A phenylalanine on a short helical stretch stands out in this site on the core-binding (CB) domain-containing protein from the Microgenomates group. Beside it lies a proline, and around the pair are valines, a second phenylalanine and a rim of charged side chains.

The target sequence was: MPDTQSDSVKKDFIKYLDSLGLSPRSHKNYRSDLGYFLSWTILRIRSFGAYVESLTEVVPFLNKDLGREFKNYMTENSVPSKTINRRLSTLRHLSKFLTQSHVVDKDFAGGIENISSNYNKRPGINPVFNDFRSFLESEKVSPNTIKNYLSDIRHFLAWLENDNKQTGNLTN

The starting binder was this nanobody: QLQLVESGGGLVQAGGSLRLSCTASGSTSVMGWFRQGPGKEREFVAVINLEIDSTYYVDSVKGRFTISRDNAKNTLYLQMNSLKSEDTAVYYCAAILGLSGGYDYWGKGTRVTVSS

Predicted structure:
């Protein structure tokens, strides 16, 4: 319904999670993982000027490329493999829920594979992360500011504001 | 590498209609339209998720513009109705979520001029 609460899809997904009979700890983890993914995704979408604020508004942008980008972002930031894989599991639950609820026709998270525990033993340089760093350098952002932006999701929003795009508030 | 080619721009009277096209040379699933008016910053217009046919529009074009796809031709359209002088701009097609988080792909643009 277009005139319902601003994030009706998020509310319904939380009800879906409640229906799975999960432990309180598992339910808390899925909610945290959803919040992490949503915050990251909103920031990415706002970087090209679309002022989304809710999961409902994010839905048109969900695809496998976005899911792979999310996975790569976590890998580049040395998130532990167990945490990455748990967050990818949350994304797969979201995709199944959206498909079963007829919000989307296709599973956008299918084919995004878990990572092995061995990834944590190798410091990696991701060429895409270097391209992102290079963009910030071309905008004459200081080295210390770049470090803070790349290591903090809240500073990612500040970087978008420095590129003179419309600002948005990213809670939590 | 993804290539995007826009066409269909031109001169049109206020109140008129125009349809823009964008042909992609490769595979992508989220595409959109942006525009840049004279002396203005580039702004988002519309997006479509080609896998699920879900859309999102900037408020200023809701009800007047329709983004769509011809699956057989791998072509994205922007149908622009009830055109206004403020719609005068160079319109760009973009692959909004490109490879690996760094950059979007953009076409060269097509000019739309709405005369009063």

All structures and binding outcomes described here came from a model that predicts structures, and none was measured. Residues are numbered sequentially along each chain, without an antibody numbering scheme.

At the start, the binder's Val30, Val47 and Tyr56 surrounded that central phenylalanine, target Phe61. In the binder's second binding loop, CDR2, Asn49 hydrogen-bonded to the backbone of target Pro60 and Leu62. The third loop, CDR3, reached target Arg44, Phe48 and Leu66.

The first variant changed Glu51 to Trp in CDR2 and was predicted to bind worse. The glutamate had grazed target Asn63, Lys64 and Lys106, and with tryptophan the binder could not be placed reliably. A bulky ring probably suited this polar, positively charged edge poorly.

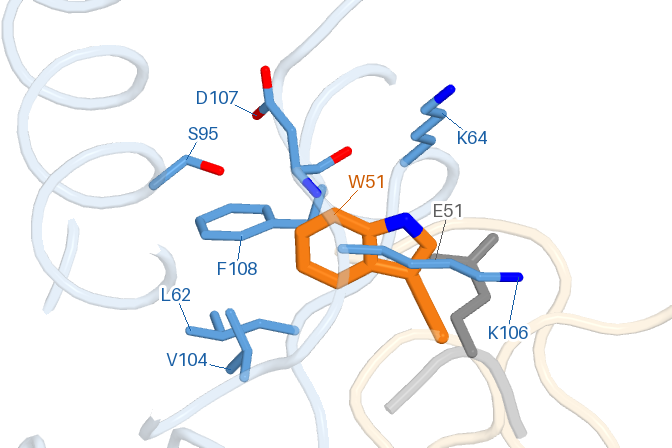
Binder Glu51 (gray) to Trp (orange), overlaid on the earlier pose, with target residues including Lys64 and Lys106 in blue. Dashes in these pictures mark polar contacts in a single prediction; some don't hold up in repeat predictions, and the text doesn't count them.

Mutating Ile96 to Asp in CDR3 was disfavored by the calculation. Isoleucine had rested against target Phe48, whereas aspartate left the binding mode uncertain. A likely reason is the cost of stripping water from a charge beside a nonpolar ring.

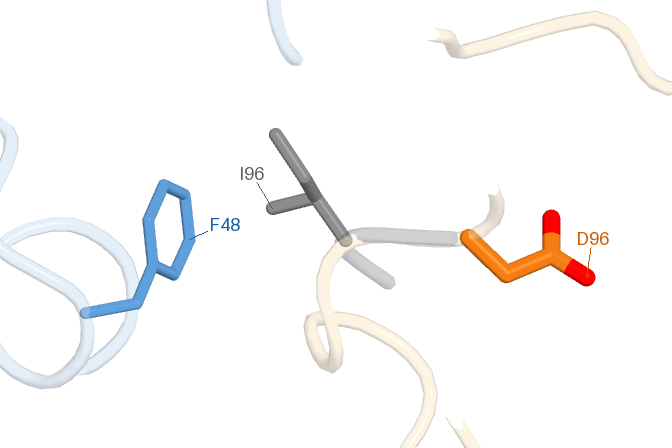
Binder Ile96 to Asp, beside target Phe48.

With Glu51 to Asp, predicted affinity increased. Where glutamate had only skimmed the surface, aspartate lay against target Lys106 and formed a salt bridge with it. The same charge on a side chain one carbon shorter seemed better positioned. This variant became the running best.

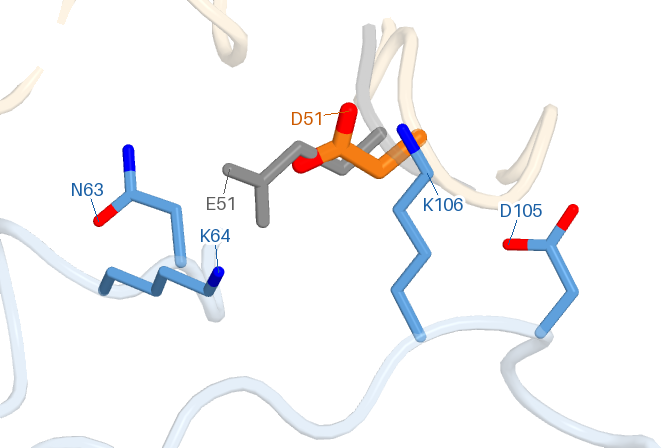
Binder Glu51 to Asp, with target Asn63, Lys64, Asp105 and Lys106.

Changing Tyr56 to Ile, just after CDR2, was predicted to be very harmful. The tyrosine had spread across target Ala50, Val52, Glu57, Pro60 and Phe61, and no dependable complex emerged without it. Isoleucine is hydrophobic, but presumably lacked the reach and flat face to cover that patch.

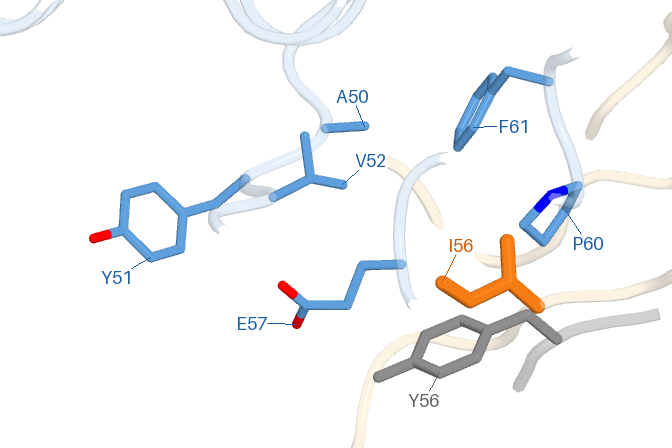
Binder Tyr56 to Ile, with target residues including Val52, Glu57 and Phe61.

Next door, Thr55 to Ala left predicted affinity about the same. Both side chains merely brushed target Pro60, suggesting that the threonine contributed little. Binder Tyr103 gained a contact with target Phe48, but the mutation was not kept.

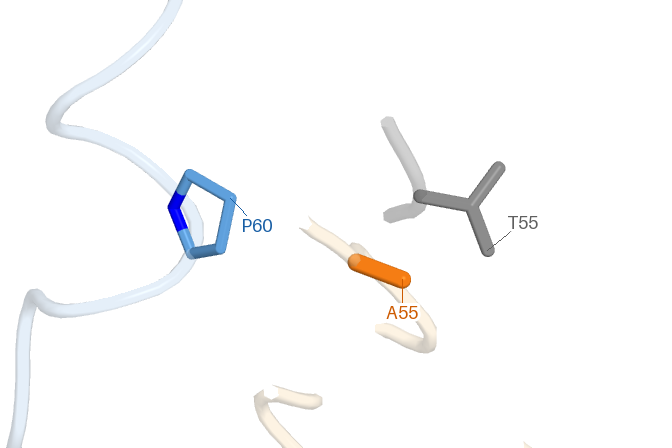
Binder Thr55 to Ala, near target Pro60.

In CDR3, Gly98 to His was predicted to be harmful. Glycine had made only glancing contact with target Glu69, yet the variant had no trustworthy placement. The contacts did not explain this, though the loop may have needed glycine's small size or flexibility.

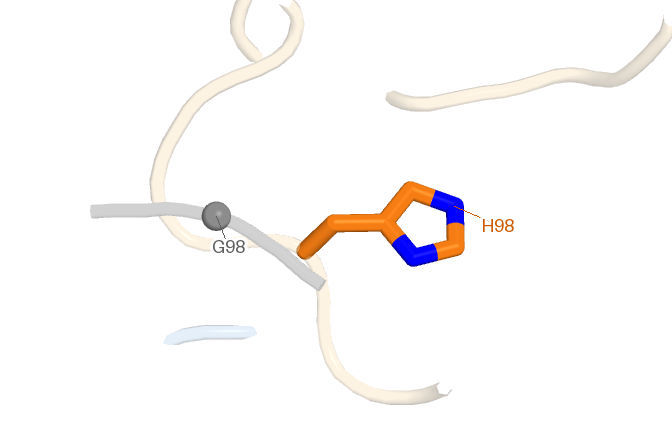
Binder Gly98 to His, with no target residue near enough to draw.

The framework mutation Val47 to Leu was strongly disfavored. Valine had sat against target Phe61, and with leucine the model could not settle on a complex. One extra carbon and a different branching point may have been too much for a closely fitted spot.

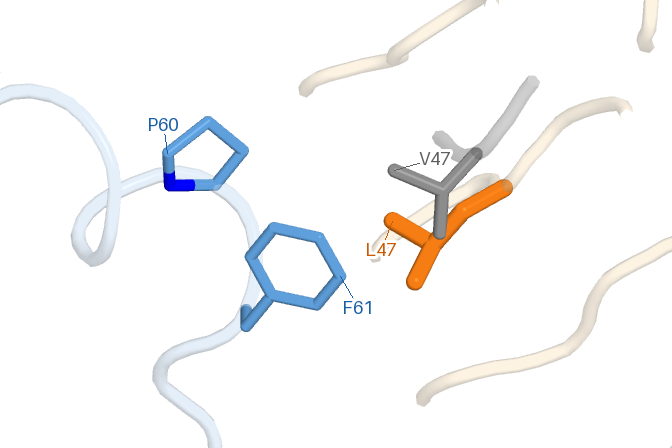
Binder Val47 to Leu, with target Pro60 and Phe61.

A variant taking Tyr103 to Phe in CDR3 was predicted to bind better. Tyrosine had held no consistent contact, while phenylalanine settled against target Phe48. Removing the hydroxyl plausibly made the ring easier to bury on this nonpolar surface. Phe103 joined Asp51 in the running best.

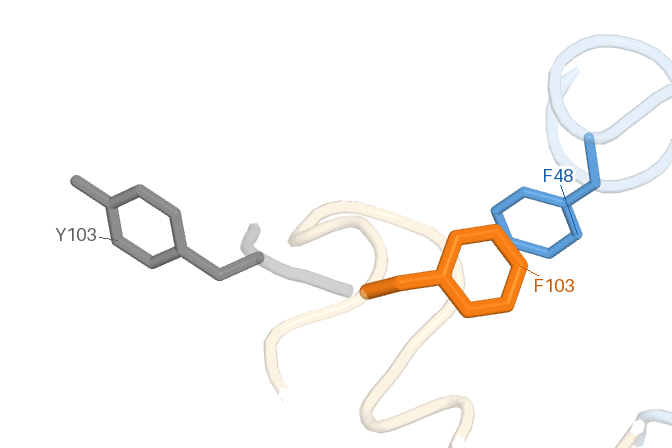
Binder Tyr103 to Phe beside target Phe48, with the earlier binder overlaid on the new pose.

Back in CDR2, Ile52 to His was favored by the calculation. Isoleucine had leaned on target Val104 and Asp105. Histidine lay against target Val59 and Val104 and hydrogen-bonded to the backbone of target Val103. This combination apparently outweighed the loss of contact between binder Tyr56 and target Pro60, and His52 was carried forward.

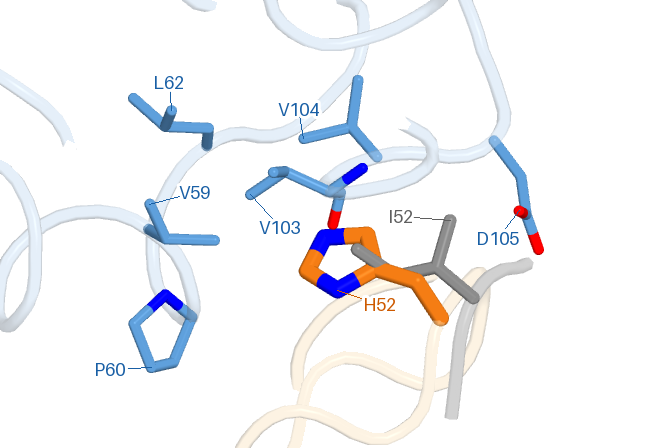
Binder Ile52 to His, with target residues including Val59, Val103 and Val104.

Shortening Leu97 to Val in CDR3 was predicted to be harmless but no help. By now the leucine only grazed target Asp65, and valine made similarly faint contacts with target Asn63, Asp65 and Glu69. Neither seemed to contribute much, and leucine stayed.

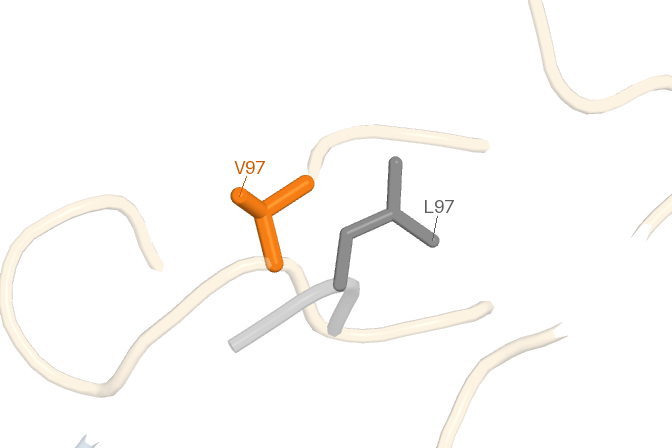
Binder Leu97 to Val, with no target residue within drawing range.

When His52 was mutated to Val, predicted affinity decreased sharply. Valine still met target Val104 but lost target Val59 and the backbone hydrogen bond. Binder Asp51 also lost its salt bridge to target Lys106, although binder Tyr56 regained target Pro60. Histidine may therefore have helped position its neighbor as well as making its own contacts.

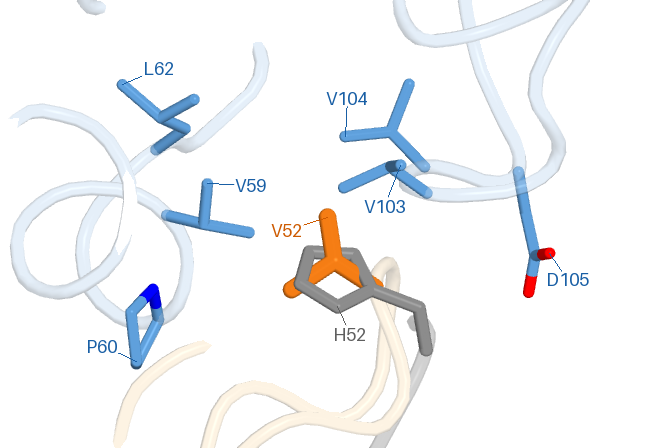
Binder His52 to Val, with target residues including Val59, Val103 and Val104.

The next variant combined Tyr56 to Val, Gly102 to Met and Asp104 to Tyr, and was predicted to bind far worse. Its placement on the target was unreliable. In CDR3, Gly102 had only skimmed target Phe48, and Asp104 had no lasting contact by this stage. Loss of the broad Tyr56 contact was thus a natural suspect, though the three effects could not be separated.

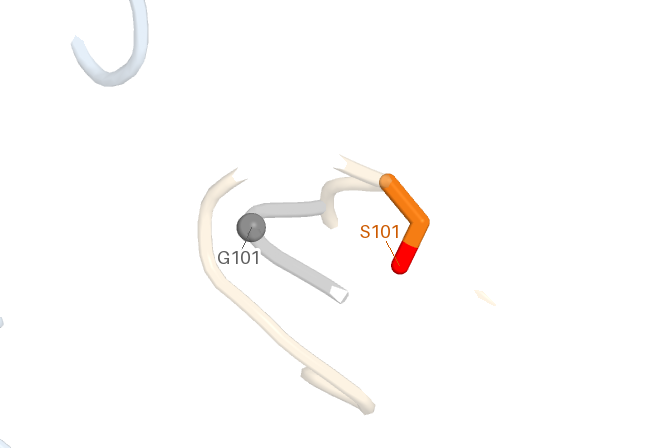

Binder Gly101 to Ser, with the earlier binder overlaid on the new pose and no target residue close enough to draw.Just before that combination, and from the same running best, Gly101 to Ser had been tried in CDR3 and left predicted affinity essentially unchanged. Neither residue held a steady contact with the target, although binder His52 picked up target Asp105. Neither this mutation nor the three-mutation variant was carried forward.



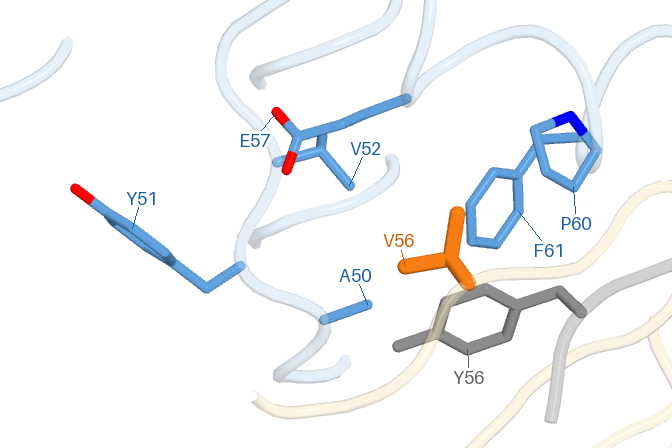
Binder Tyr56 to Val from the three-mutation variant, with target residues including Ala50, Val52 and Phe61.

Together, Ser54 to Gly, Tyr56 to Phe and Gly101 to Leu were disfavored. Phenylalanine kept the tyrosine's packing partners, glycine loosened the contact with target Pro60, and leucine only brushed target Arg44 and Phe48. Binder His52 gained a hydrogen bond to the backbone of target Val59. The missing tyrosine hydroxyl may have mattered, but no single mutation could be blamed.

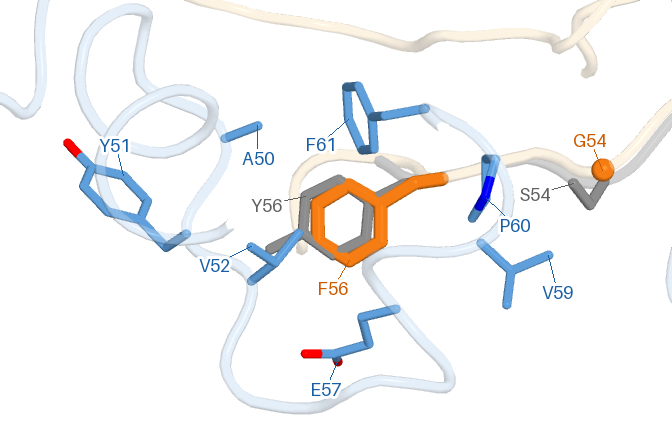
Binder Tyr56 to Phe and Ser54 to Gly, with target residues including Tyr51, Pro60 and Phe61.

On its own, Gly102 to Ile lowered predicted affinity. A faint contact with target Phe48 gave way to one with target Arg44, and the binder shifted. Binder Val30, His52 and Leu99 gained contacts with target Asn63, Asp105 and Arg68, respectively. Those gains did not explain the decline, which may have reflected strain from a branched residue in the loop.

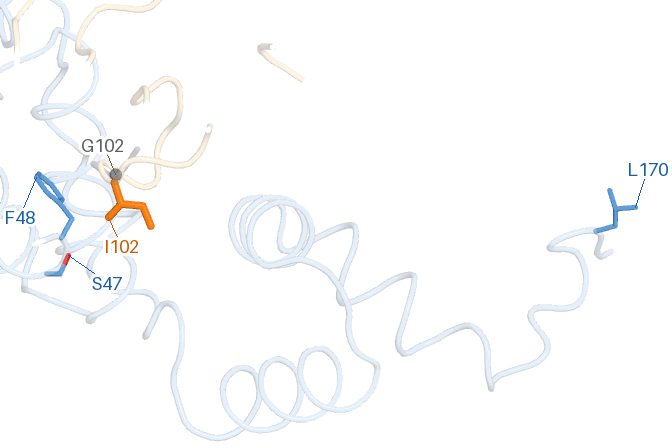
Binder Gly102 to Ile, with target Ser47, Phe48 and Leu170.

Combining Ser54 to Gly, Ile96 to Leu and Ser100 to Val was predicted to be helpful. The binder shifted, and Leu96 lay against target Phe48, whereas isoleucine had by then only grazed target Asn63. Val100 pressed against target Glu69, which serine had hardly reached, and hydrogen-bonded to it through its own backbone. Gly54 loosened the contact with target Pro60, and binder Phe34 left target Phe48. A better-seated CDR3 may have outweighed these losses, but the credit belonged to the set, and all three were kept.

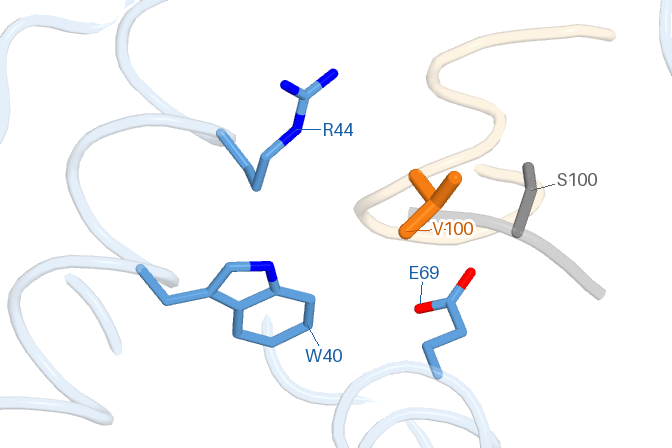
Binder Ser100 to Val with target Trp40, Arg44 and Glu69, the earlier binder overlaid on the new pose.

That variant was the best overall, with a confidently modelled interface and far better predicted binding than the start. It carried Glu51 to Asp, Ile52 to His, Ser54 to Gly, Ile96 to Leu, Ser100 to Val and Tyr103 to Phe.

Its sequence was: QLQLVESGGGLVQAGGSLRLSCTASGSTSVMGWFRQGPGKEREFVAVINLDHDGTYYVDSVKGRFTISRDNAKNTLYLQMNSLKSEDTAVYYCAALLGLVGGFDYWGKGTRVTVSS

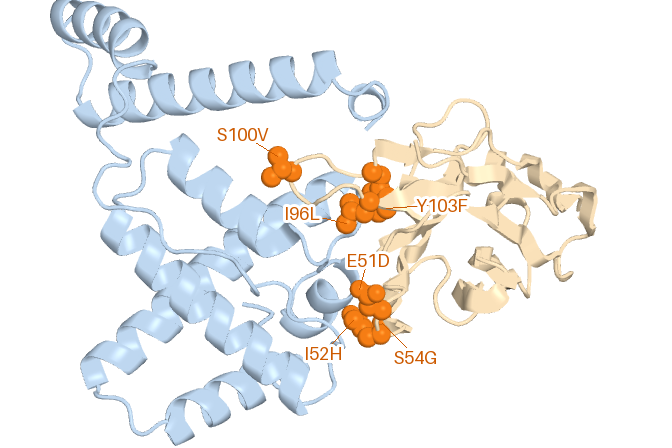
The whole final complex, with the target pale blue, the binder pale orange and the side chains that differ from the start as orange spheres.

Against this target, the predictions favored a close nonpolar fit around target Phe61, supplied by binder Val30, Phe44, Val47 and Tyr56, the last also hydrogen-bonding to the backbone of target Tyr51. In CDR2, alongside Asn49 and its bonds to the target backbone, they favored a short acid at position 51 for target Lys106 and histidine at 52 against target Val59 and Val104. In CDR3, the preferred design gathered hydrophobic Leu96, Leu99 and Phe103 on target Phe48, while the backbone of Leu99 and Val100 bonded to target Glu69. The binder changes the predictions disfavored were leucine at 47, tryptophan at 51, valine at 52, an aliphatic residue at 56, a negative charge at 96, and bulky replacements for the glycines at 98 and 102.